Interviewer: A tryptophan sits among the helices of this site, with greasy and charged side chains nearby. The target is an HTH marR-type domain-containing protein from Dehalococcoidia.

Target sequence: MNKTELIQKAVSFQKEINRLIMGYRTEKWLALNITITQLKSLIYIYNKGKASFKDLAGALNVSPPVVTGIVDRLTSQDIIKRIGSTDDRRIQWLTITEKGKKLLNDIRQDSSEEMVKMLEVLSEEDIAALVQGFSALMKNAENSIKGGERLAIATNNRHS

Starting minibinder, 63 residues: QLSPLELGNIALDNYFDAEEEVEENPENYTEEEKERIIKRADALLDFGYKEAKKAVEEEKKQQ

Predicted starting complex, target first:
């Protein structure tokens, strides 16, 4: 097998690995046993720190009965919780729980968890070969980026 | 070119990023701009979720 064919295989495998990782994350998301609207509600509450029922209804453009259903479902799963306002007893605030934060982190986490799982089933010999290949790639890529010589070829520079 | 599962991942990340952007940098946007940013991200997420869920359901039928 010639160098060109090896390069083509390496690029193809990298693309397939990335595709698999994206797919695993999506499958984790779809397995959460919550609706898309419930997930959007959780993300909104997380980003705000806390939210009222009115805030959530407005943000999602849904009716109050729909918001109540969303809140009841997420609360029953211990993903959000209700807290009372010290300023106004009629106001119920919604906050994300630690379980809710972990849930969002699991579906947003970078690819390292999924990649570790794929690597764990390989032999030590195969892992060592990957480390050697990646080390060589990183060494040459950093030299090219810092020196500007090899990656600057893509900008049609002065030498290459 | 994108599989339904890849689209689902991209759509969810885009939704997270849009929500964070308008919350963390409110001075960069009018209220109407914030609304449009979220509405676009929301539409992409609805589509990506639907396509990903359909693909998973089709895979289960082949089992």
């Amino acid at each position: 097998m010639n160098k060109t064919e090896l390069i083509q295989k390496a690029v193809s495998f990298q693309k397939e690995i990335n595709r698999l990782i994206m797919g695993y994350r999506t499958e984790k998301w779809l397995a959460l046993n919550i609706t898309i609207t419930q997930l959007k509600s959780l993300i909104y509450i997380y980003n705000k720190g806390k939210a009222s029922f009115k805030d959530l209804a407005g943000a999602l453009n849904v009716s109050p009965p729909v918001v109540t259903g969303i809140v009841d479902r997420l609360t029953s799963q211990d993903i959000i919780k209700r807290i009372g306002s010290t300023d106004d007893r009629r106001i119920q605030w919604l906050t994300i729980t630690e379980k809710g934060k972990k849930l969002l982190n699991d579906i947003r986490q970078d690819s390292s968890e999924e990649m570790v799982k794929m690597l764990e089933v390989l032999s030590e010999e195969d892992i060592a070969a990957l480390v050697q290949g990646f080390s060589a790639l990183m060494k040459n890529a950093e030299n090219s980026i810092k020196g500007g010589e090899r990656l600057a070829i893509a900008t049609n520079n002065r030498h290459s | 070119q994108l599989s339904p599962l890849e689209l689902g991942n991209i759509a969810l990340d885009n939704y997270f990023d849009a929500e964070e952007e308008v919350e963390e940098n409110p001075e960069n946007y009018t209220e109407e701009e914030k609304e449009r940013i979220i509405k676009r991200a929301d539409a992409l997420l609805d589509f990506g979720y639907k396509e990903a869920k359909k693909a998973v359901e089709e895979e289960k039928k082949q089992q």

How do they meet?

Designer: The structures and all the gains, losses and ties are computed estimates, not measurements. The tryptophan is target W29, touched by L12 on the binder's first helix and by L45 and Y49 on its second. The starting sequence is the best design so far.

Interviewer: The first trial is S3D+E6Y. What do those residues touch?

Designer: Binder S3, in a loop, grazes target R19, while E6 on the first helix lies against target R19 and M22. The variant is expected to be a much weaker binder. D3 finds no steady partner and Y6 keeps only M22. Losing an acid beside the arginine may matter, though the mutations are not separated.

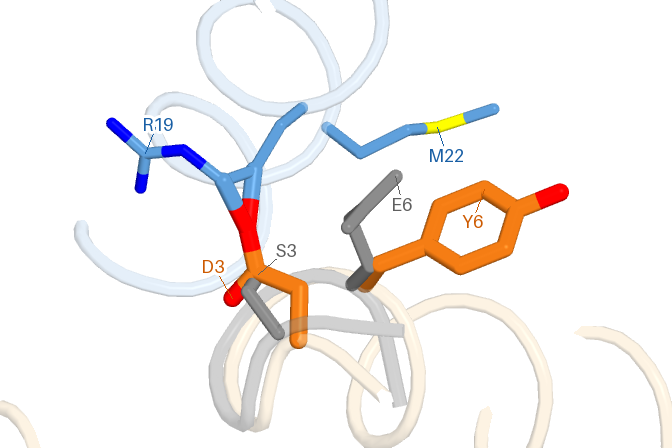
S3D+E6Y near target R19 and M22, with old side chains gray, new ones orange and target residues blue. The close-ups each come from a single predicted structure, whose polar contacts are dashed; the text goes by what most predictions agree on, which may be fewer bonds.

Interviewer: What about F16M+D42L?

Designer: On the first helix, F16 rests on target I43, L104 and R108; on the second, D42 forms a salt bridge with target K40. The pair is predicted to destabilize the complex greatly. M16 keeps the same partners, but leucine cannot pair with a charge, and binder D46 loses its bridge to K40 too. That suggests the lysine needs acidic neighbours.

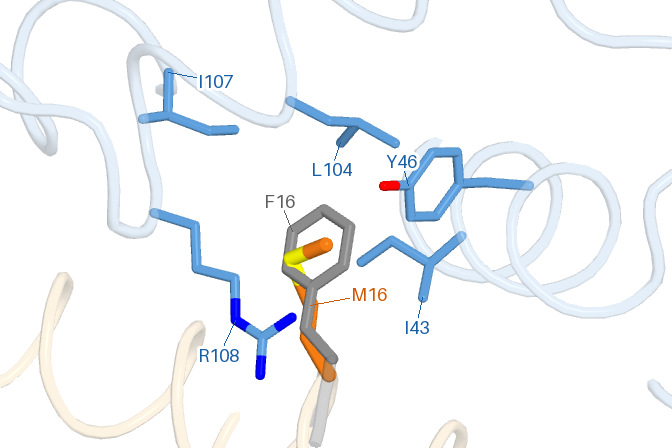
F16M beside target I43, L104 and R108.

Interviewer: And E6A+A52E?

Designer: E6 touches target R19 and M22, and A52 on the second helix just brushes target T26 and L30. A far weaker binder is expected. No reliable pose emerges, so contacts cannot explain it, though a charge may sit poorly beside that leucine.

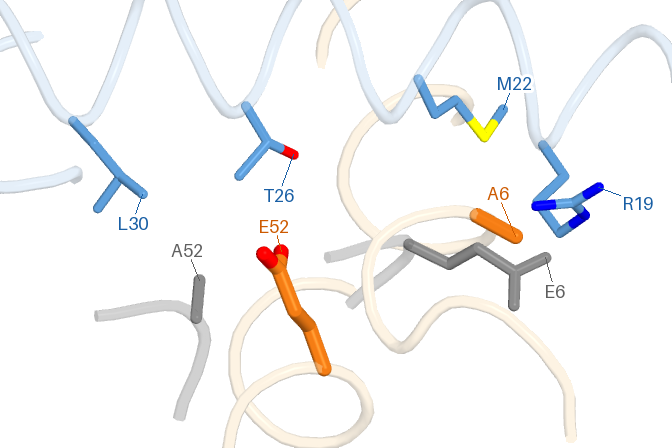
E6A+A52E with target R19, M22, T26 and L30.

Interviewer: How does E20Q+Y49M fare?

Designer: E20 on the first helix bridges to target R108, and Y49 covers target W29, L30 and I36. These mutations are predicted to destabilize the complex severely. Q20 only skims target N47, and M49 misses L30. Either the lost charge pair or the loss of a broad ring could be responsible.

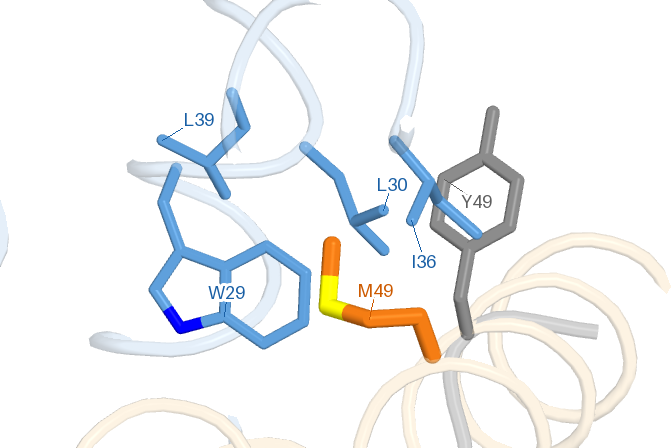
Y49M among target W29, L30 and I36.

Interviewer: What happens with D46S+A52D?

Designer: D46 on the second helix pairs with target K40, and A52 sits lightly by target T26 and L30. This is expected to be a much weaker binder. Its placement is uncertain, so I can only suspect the acid removed from the lysine or the one added near the leucine.

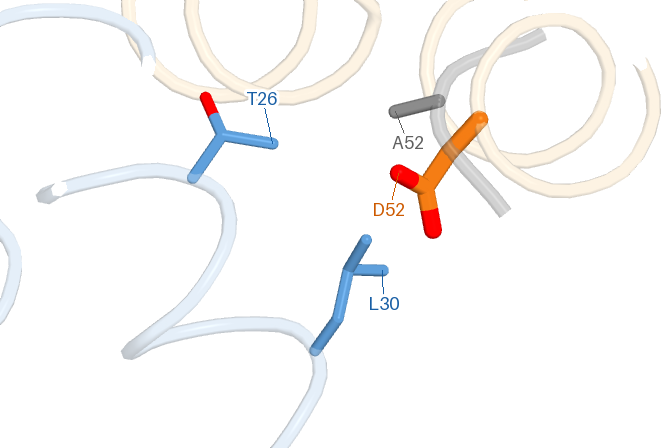
A52D near target T26 and L30, with the variant laid onto the earlier design's pose.

Interviewer: And E23K+D42M?

Designer: E23 on the first helix forms a salt bridge with target K48, as D42 does with target K40. The prediction is a strongly destabilized complex. There is no trustworthy pose to inspect, but both mutations remove a lysine's partner, and one could add repulsion.

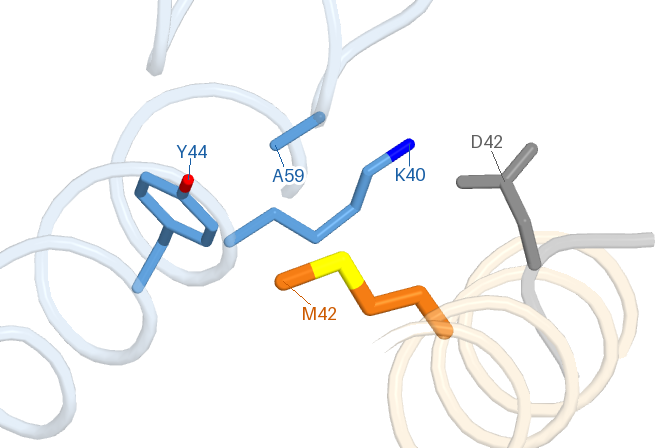
D42M with target K40, Y44 and A59.

Interviewer: What does E6S+L45I do?

Designer: E6 lies against target R19 and M22, and L45 against target W29, I36 and K40. The variant is expected to bind far more weakly. S6 misses R19 and I45 misses K40. Serine is short and isoleucine branches near the backbone, so both may lack reach.

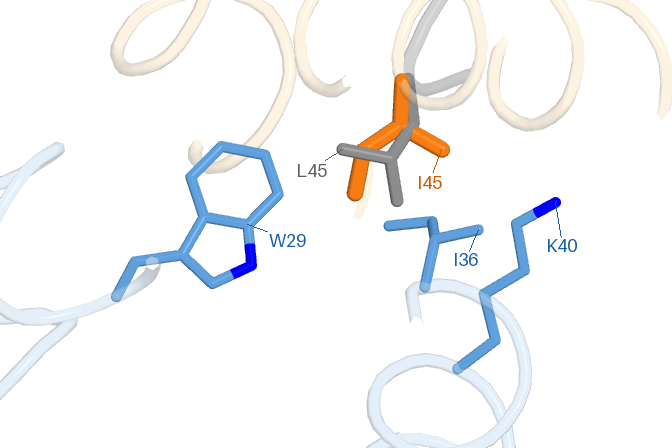
L45I beside target W29, I36 and K40.

Interviewer: Next is N9Q+V56L.

Designer: N9 on the first helix contacts target M22 and R25 and has a backbone hydrogen bond to target T26. V56 on the second touches target L30. Together the mutations are predicted to stabilize the complex, giving a new best design so far. Q9 adds hydrogen bonds to target W29 and the backbones of T26 and I107. L56 extends to target E27, and binder D13 gains a bridge to target R25. Each new side chain is a carbon longer, which probably closes gaps, but the credit cannot be divided.

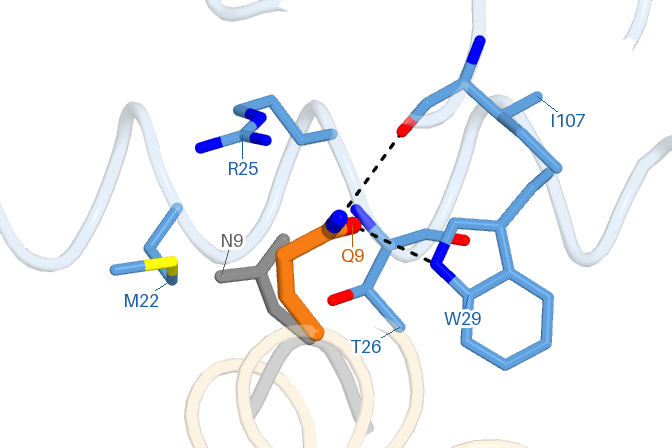
N9Q among target M22, R25, T26, W29 and I107.

Interviewer: From there, what about L5V+L56Y?

Designer: L5 on the first helix lies across target G23, T26 and E27, with a backbone hydrogen bond to T26. L56 touches target E27 and L30. A weaker binder is expected. V5 retains only packing on T26, Y56 only L30, and binder Q9 loses its bond to target W29. Valine may be too short, or tyrosine too bulky.

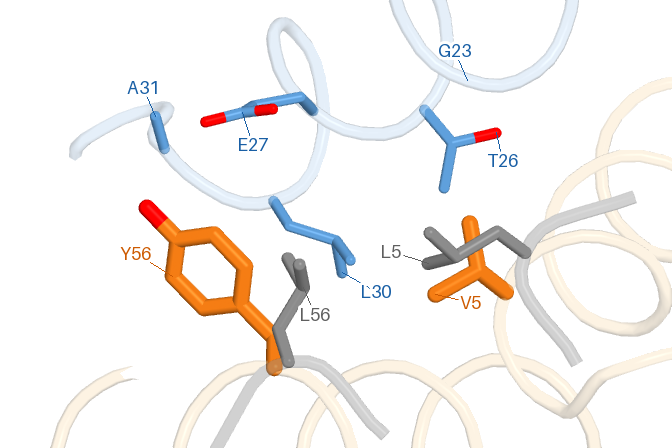
L5V+L56Y with target G23, T26, E27 and L30.

Interviewer: And Q9I+L45A?

Designer: Q9 hydrogen-bonds to target T26, W29 and I107, while L45 now rests on target I36 and K40. The pair is predicted to destabilize the complex sharply. No dependable pose results, but isoleucine's side chain cannot hydrogen-bond and alanine might leave a hollow.

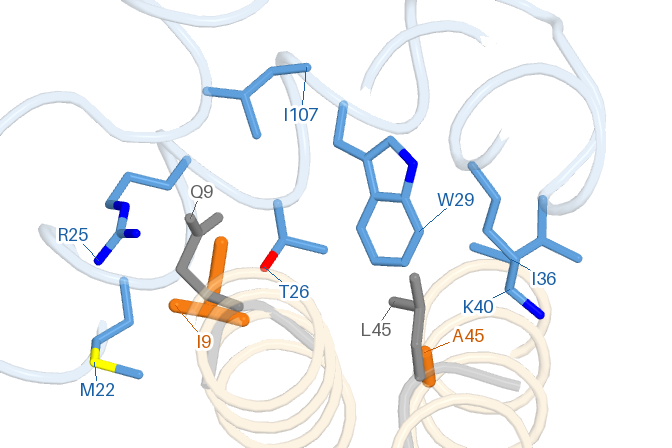
Q9I+L45A with target T26, W29, I36, K40 and I107.

Interviewer: How about E6K+D46S?

Designer: E6 sits by target R19 and M22, and D46 bridges to target K40. This variant is expected to be a far weaker binder. K6 keeps only M22, S46 merely grazes target I36, and Q9's bond to target W29 disappears. Both mutations remove an acid facing a positive charge, which is the likely cost.

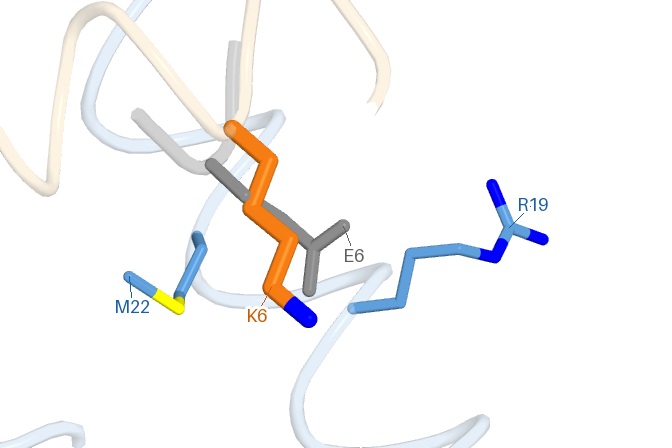
E6K near target R19 and M22.

Interviewer: What comes of F16M+E19R?

Designer: F16 here touches target I43, L104, I107 and R108, and E19 on the first helix touches target I43. The result is expected to be a stronger binder and becomes the best design so far. M16 keeps just I43 and R108. The binder's new R19 lies along target I43 and Y44 and hydrogen-bonds to the backbone of target A59. Arginine's reach plausibly helps, although neither mutation appears alone. Methionine's presence here also points to D42L as the likelier problem in F16M+D42L.

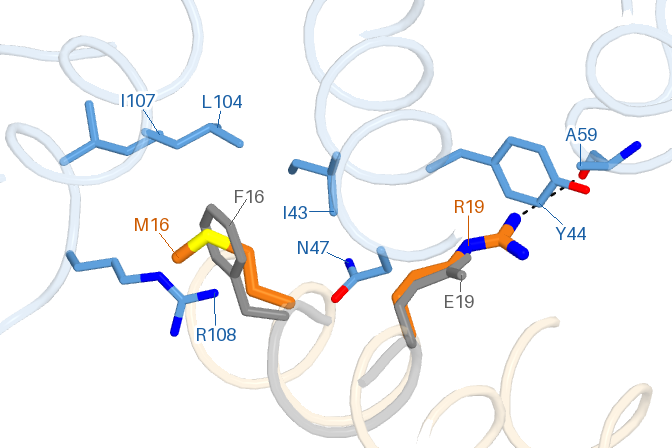
F16M+E19R with target I43, Y44, A59 and R108.

Interviewer: And Q1S+N14A?

Designer: Neither Q1, at the binder's tip, nor N14, on its first helix, has a steady target contact. Predicted stability is about the same, so the mutations are not kept. The replacements also stay clear of the target, which probably explains the tie.

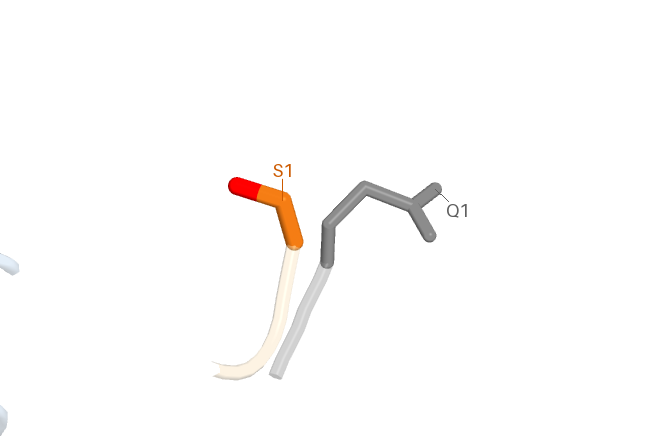
Q1S, with no target residue close enough to draw.

Interviewer: What about E6S+Y49F?

Designer: E6 contacts target R19 and M22, and Y49 covers target W29, L30 and I36. The mutations are predicted to destabilize the complex. F49 keeps the ring's partners, but S6 misses R19 and Q9 loses its bond to the backbone of target T26. That points toward position 6, without clearing the loss of tyrosine's hydroxyl.

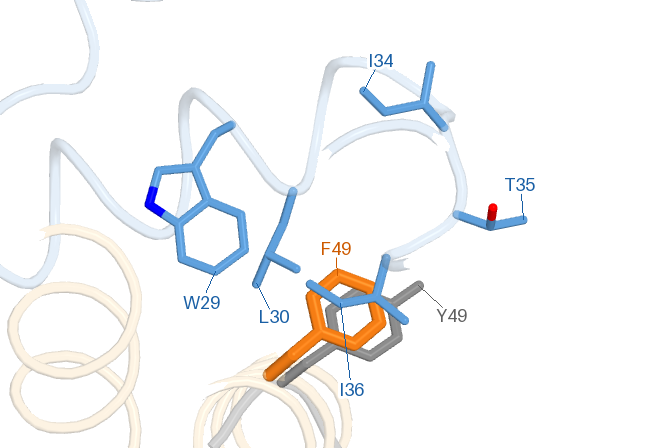
Y49F beside target W29, L30 and I36.

Interviewer: How does E24Q+F47Y compare?

Designer: E24 on the first helix and F47 on the second have no lasting target contacts. The variant is expected to bind about as well and is set aside. Q24 hydrogen-bonds to target N47, while binder E23 trades its bridge to target K48 for contact with target Y44, so the changes may cancel. Y47 still has no partner.

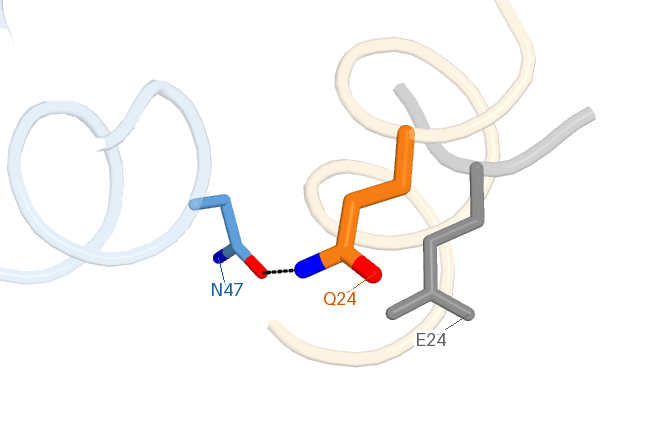
E24Q near target N47.

Interviewer: And D13N+K61A?

Designer: D13 on the first helix bridges to target R25, while K61 on the second has no steady partner. Little change in stability is predicted, and neither mutation is carried forward. N13 hydrogen-bonds to target Q109 instead, perhaps making up for the bridge, and A61 stays out of contact.

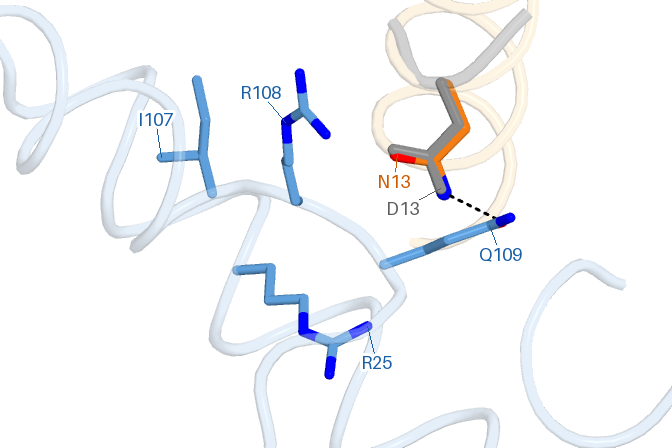
D13N with target R25 and Q109.

Interviewer: What about L2P+E59Q?

Designer: L2, in the opening loop, has no steady contact, and E59 on the second helix sits near the like charge of target E27. The predicted effect is neutral, so the best design so far stands. P2 stays off the target and Q59 hardly meets E27, suggesting that any repulsion there is minor.

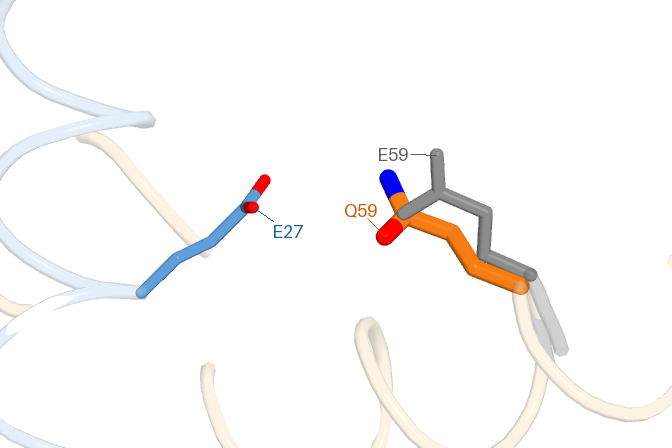
E59Q near target E27.

Interviewer: Which design comes out best overall?

Designer: The one carrying N9Q+V56L and F16M+E19R, which is expected to be a stronger binder than the start and has a confidently modelled interface.

Its sequence: QLSPLELGQIALDNYMDAREEVEENPENYTEEEKERIIKRADALLDFGYKEAKKALEEEKKQQ

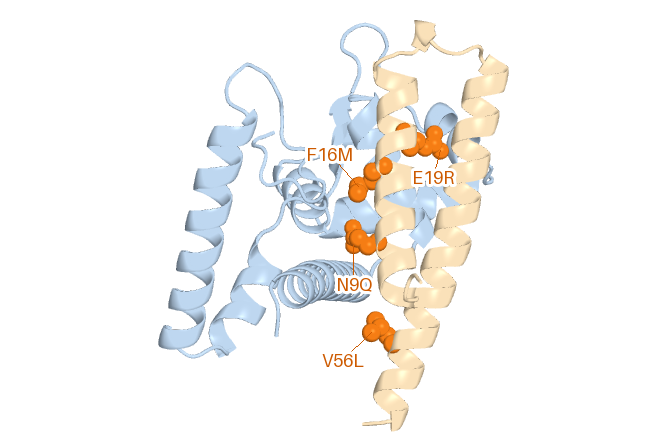
The whole final complex, with the target pale blue, the binder pale orange and side chains that differ from the start as orange spheres.

Interviewer: So what does this target want from a binder?

Designer: Since mutations come in pairs, each preference is an inference. The predictions favor nonpolar cover around target W29, L30 and I36, supplied by binder L12, L45, Y49 and L56, with L5 lying across target T26 and E27. They favor glutamine at binder position 9, long enough to hydrogen-bond to target W29 and nearby backbone. Near target I43, they favor methionine at 16 together with arginine at 19.

They also favor acids facing the target's positive charges: binder E6 by target R19, and D42 and D46 by target K40. Every variant that replaces one of these is predicted to be weaker. The bridges from binder D13 and E23 seem more negotiable, and positions away from the interface appear tolerant. The changes to avoid, on these predictions, are removing those acids at 6, 42 and 46, putting lysine at 23 or an acid at 52, shortening the reach of the leucines at 5 and 45, and giving up the ring at 49.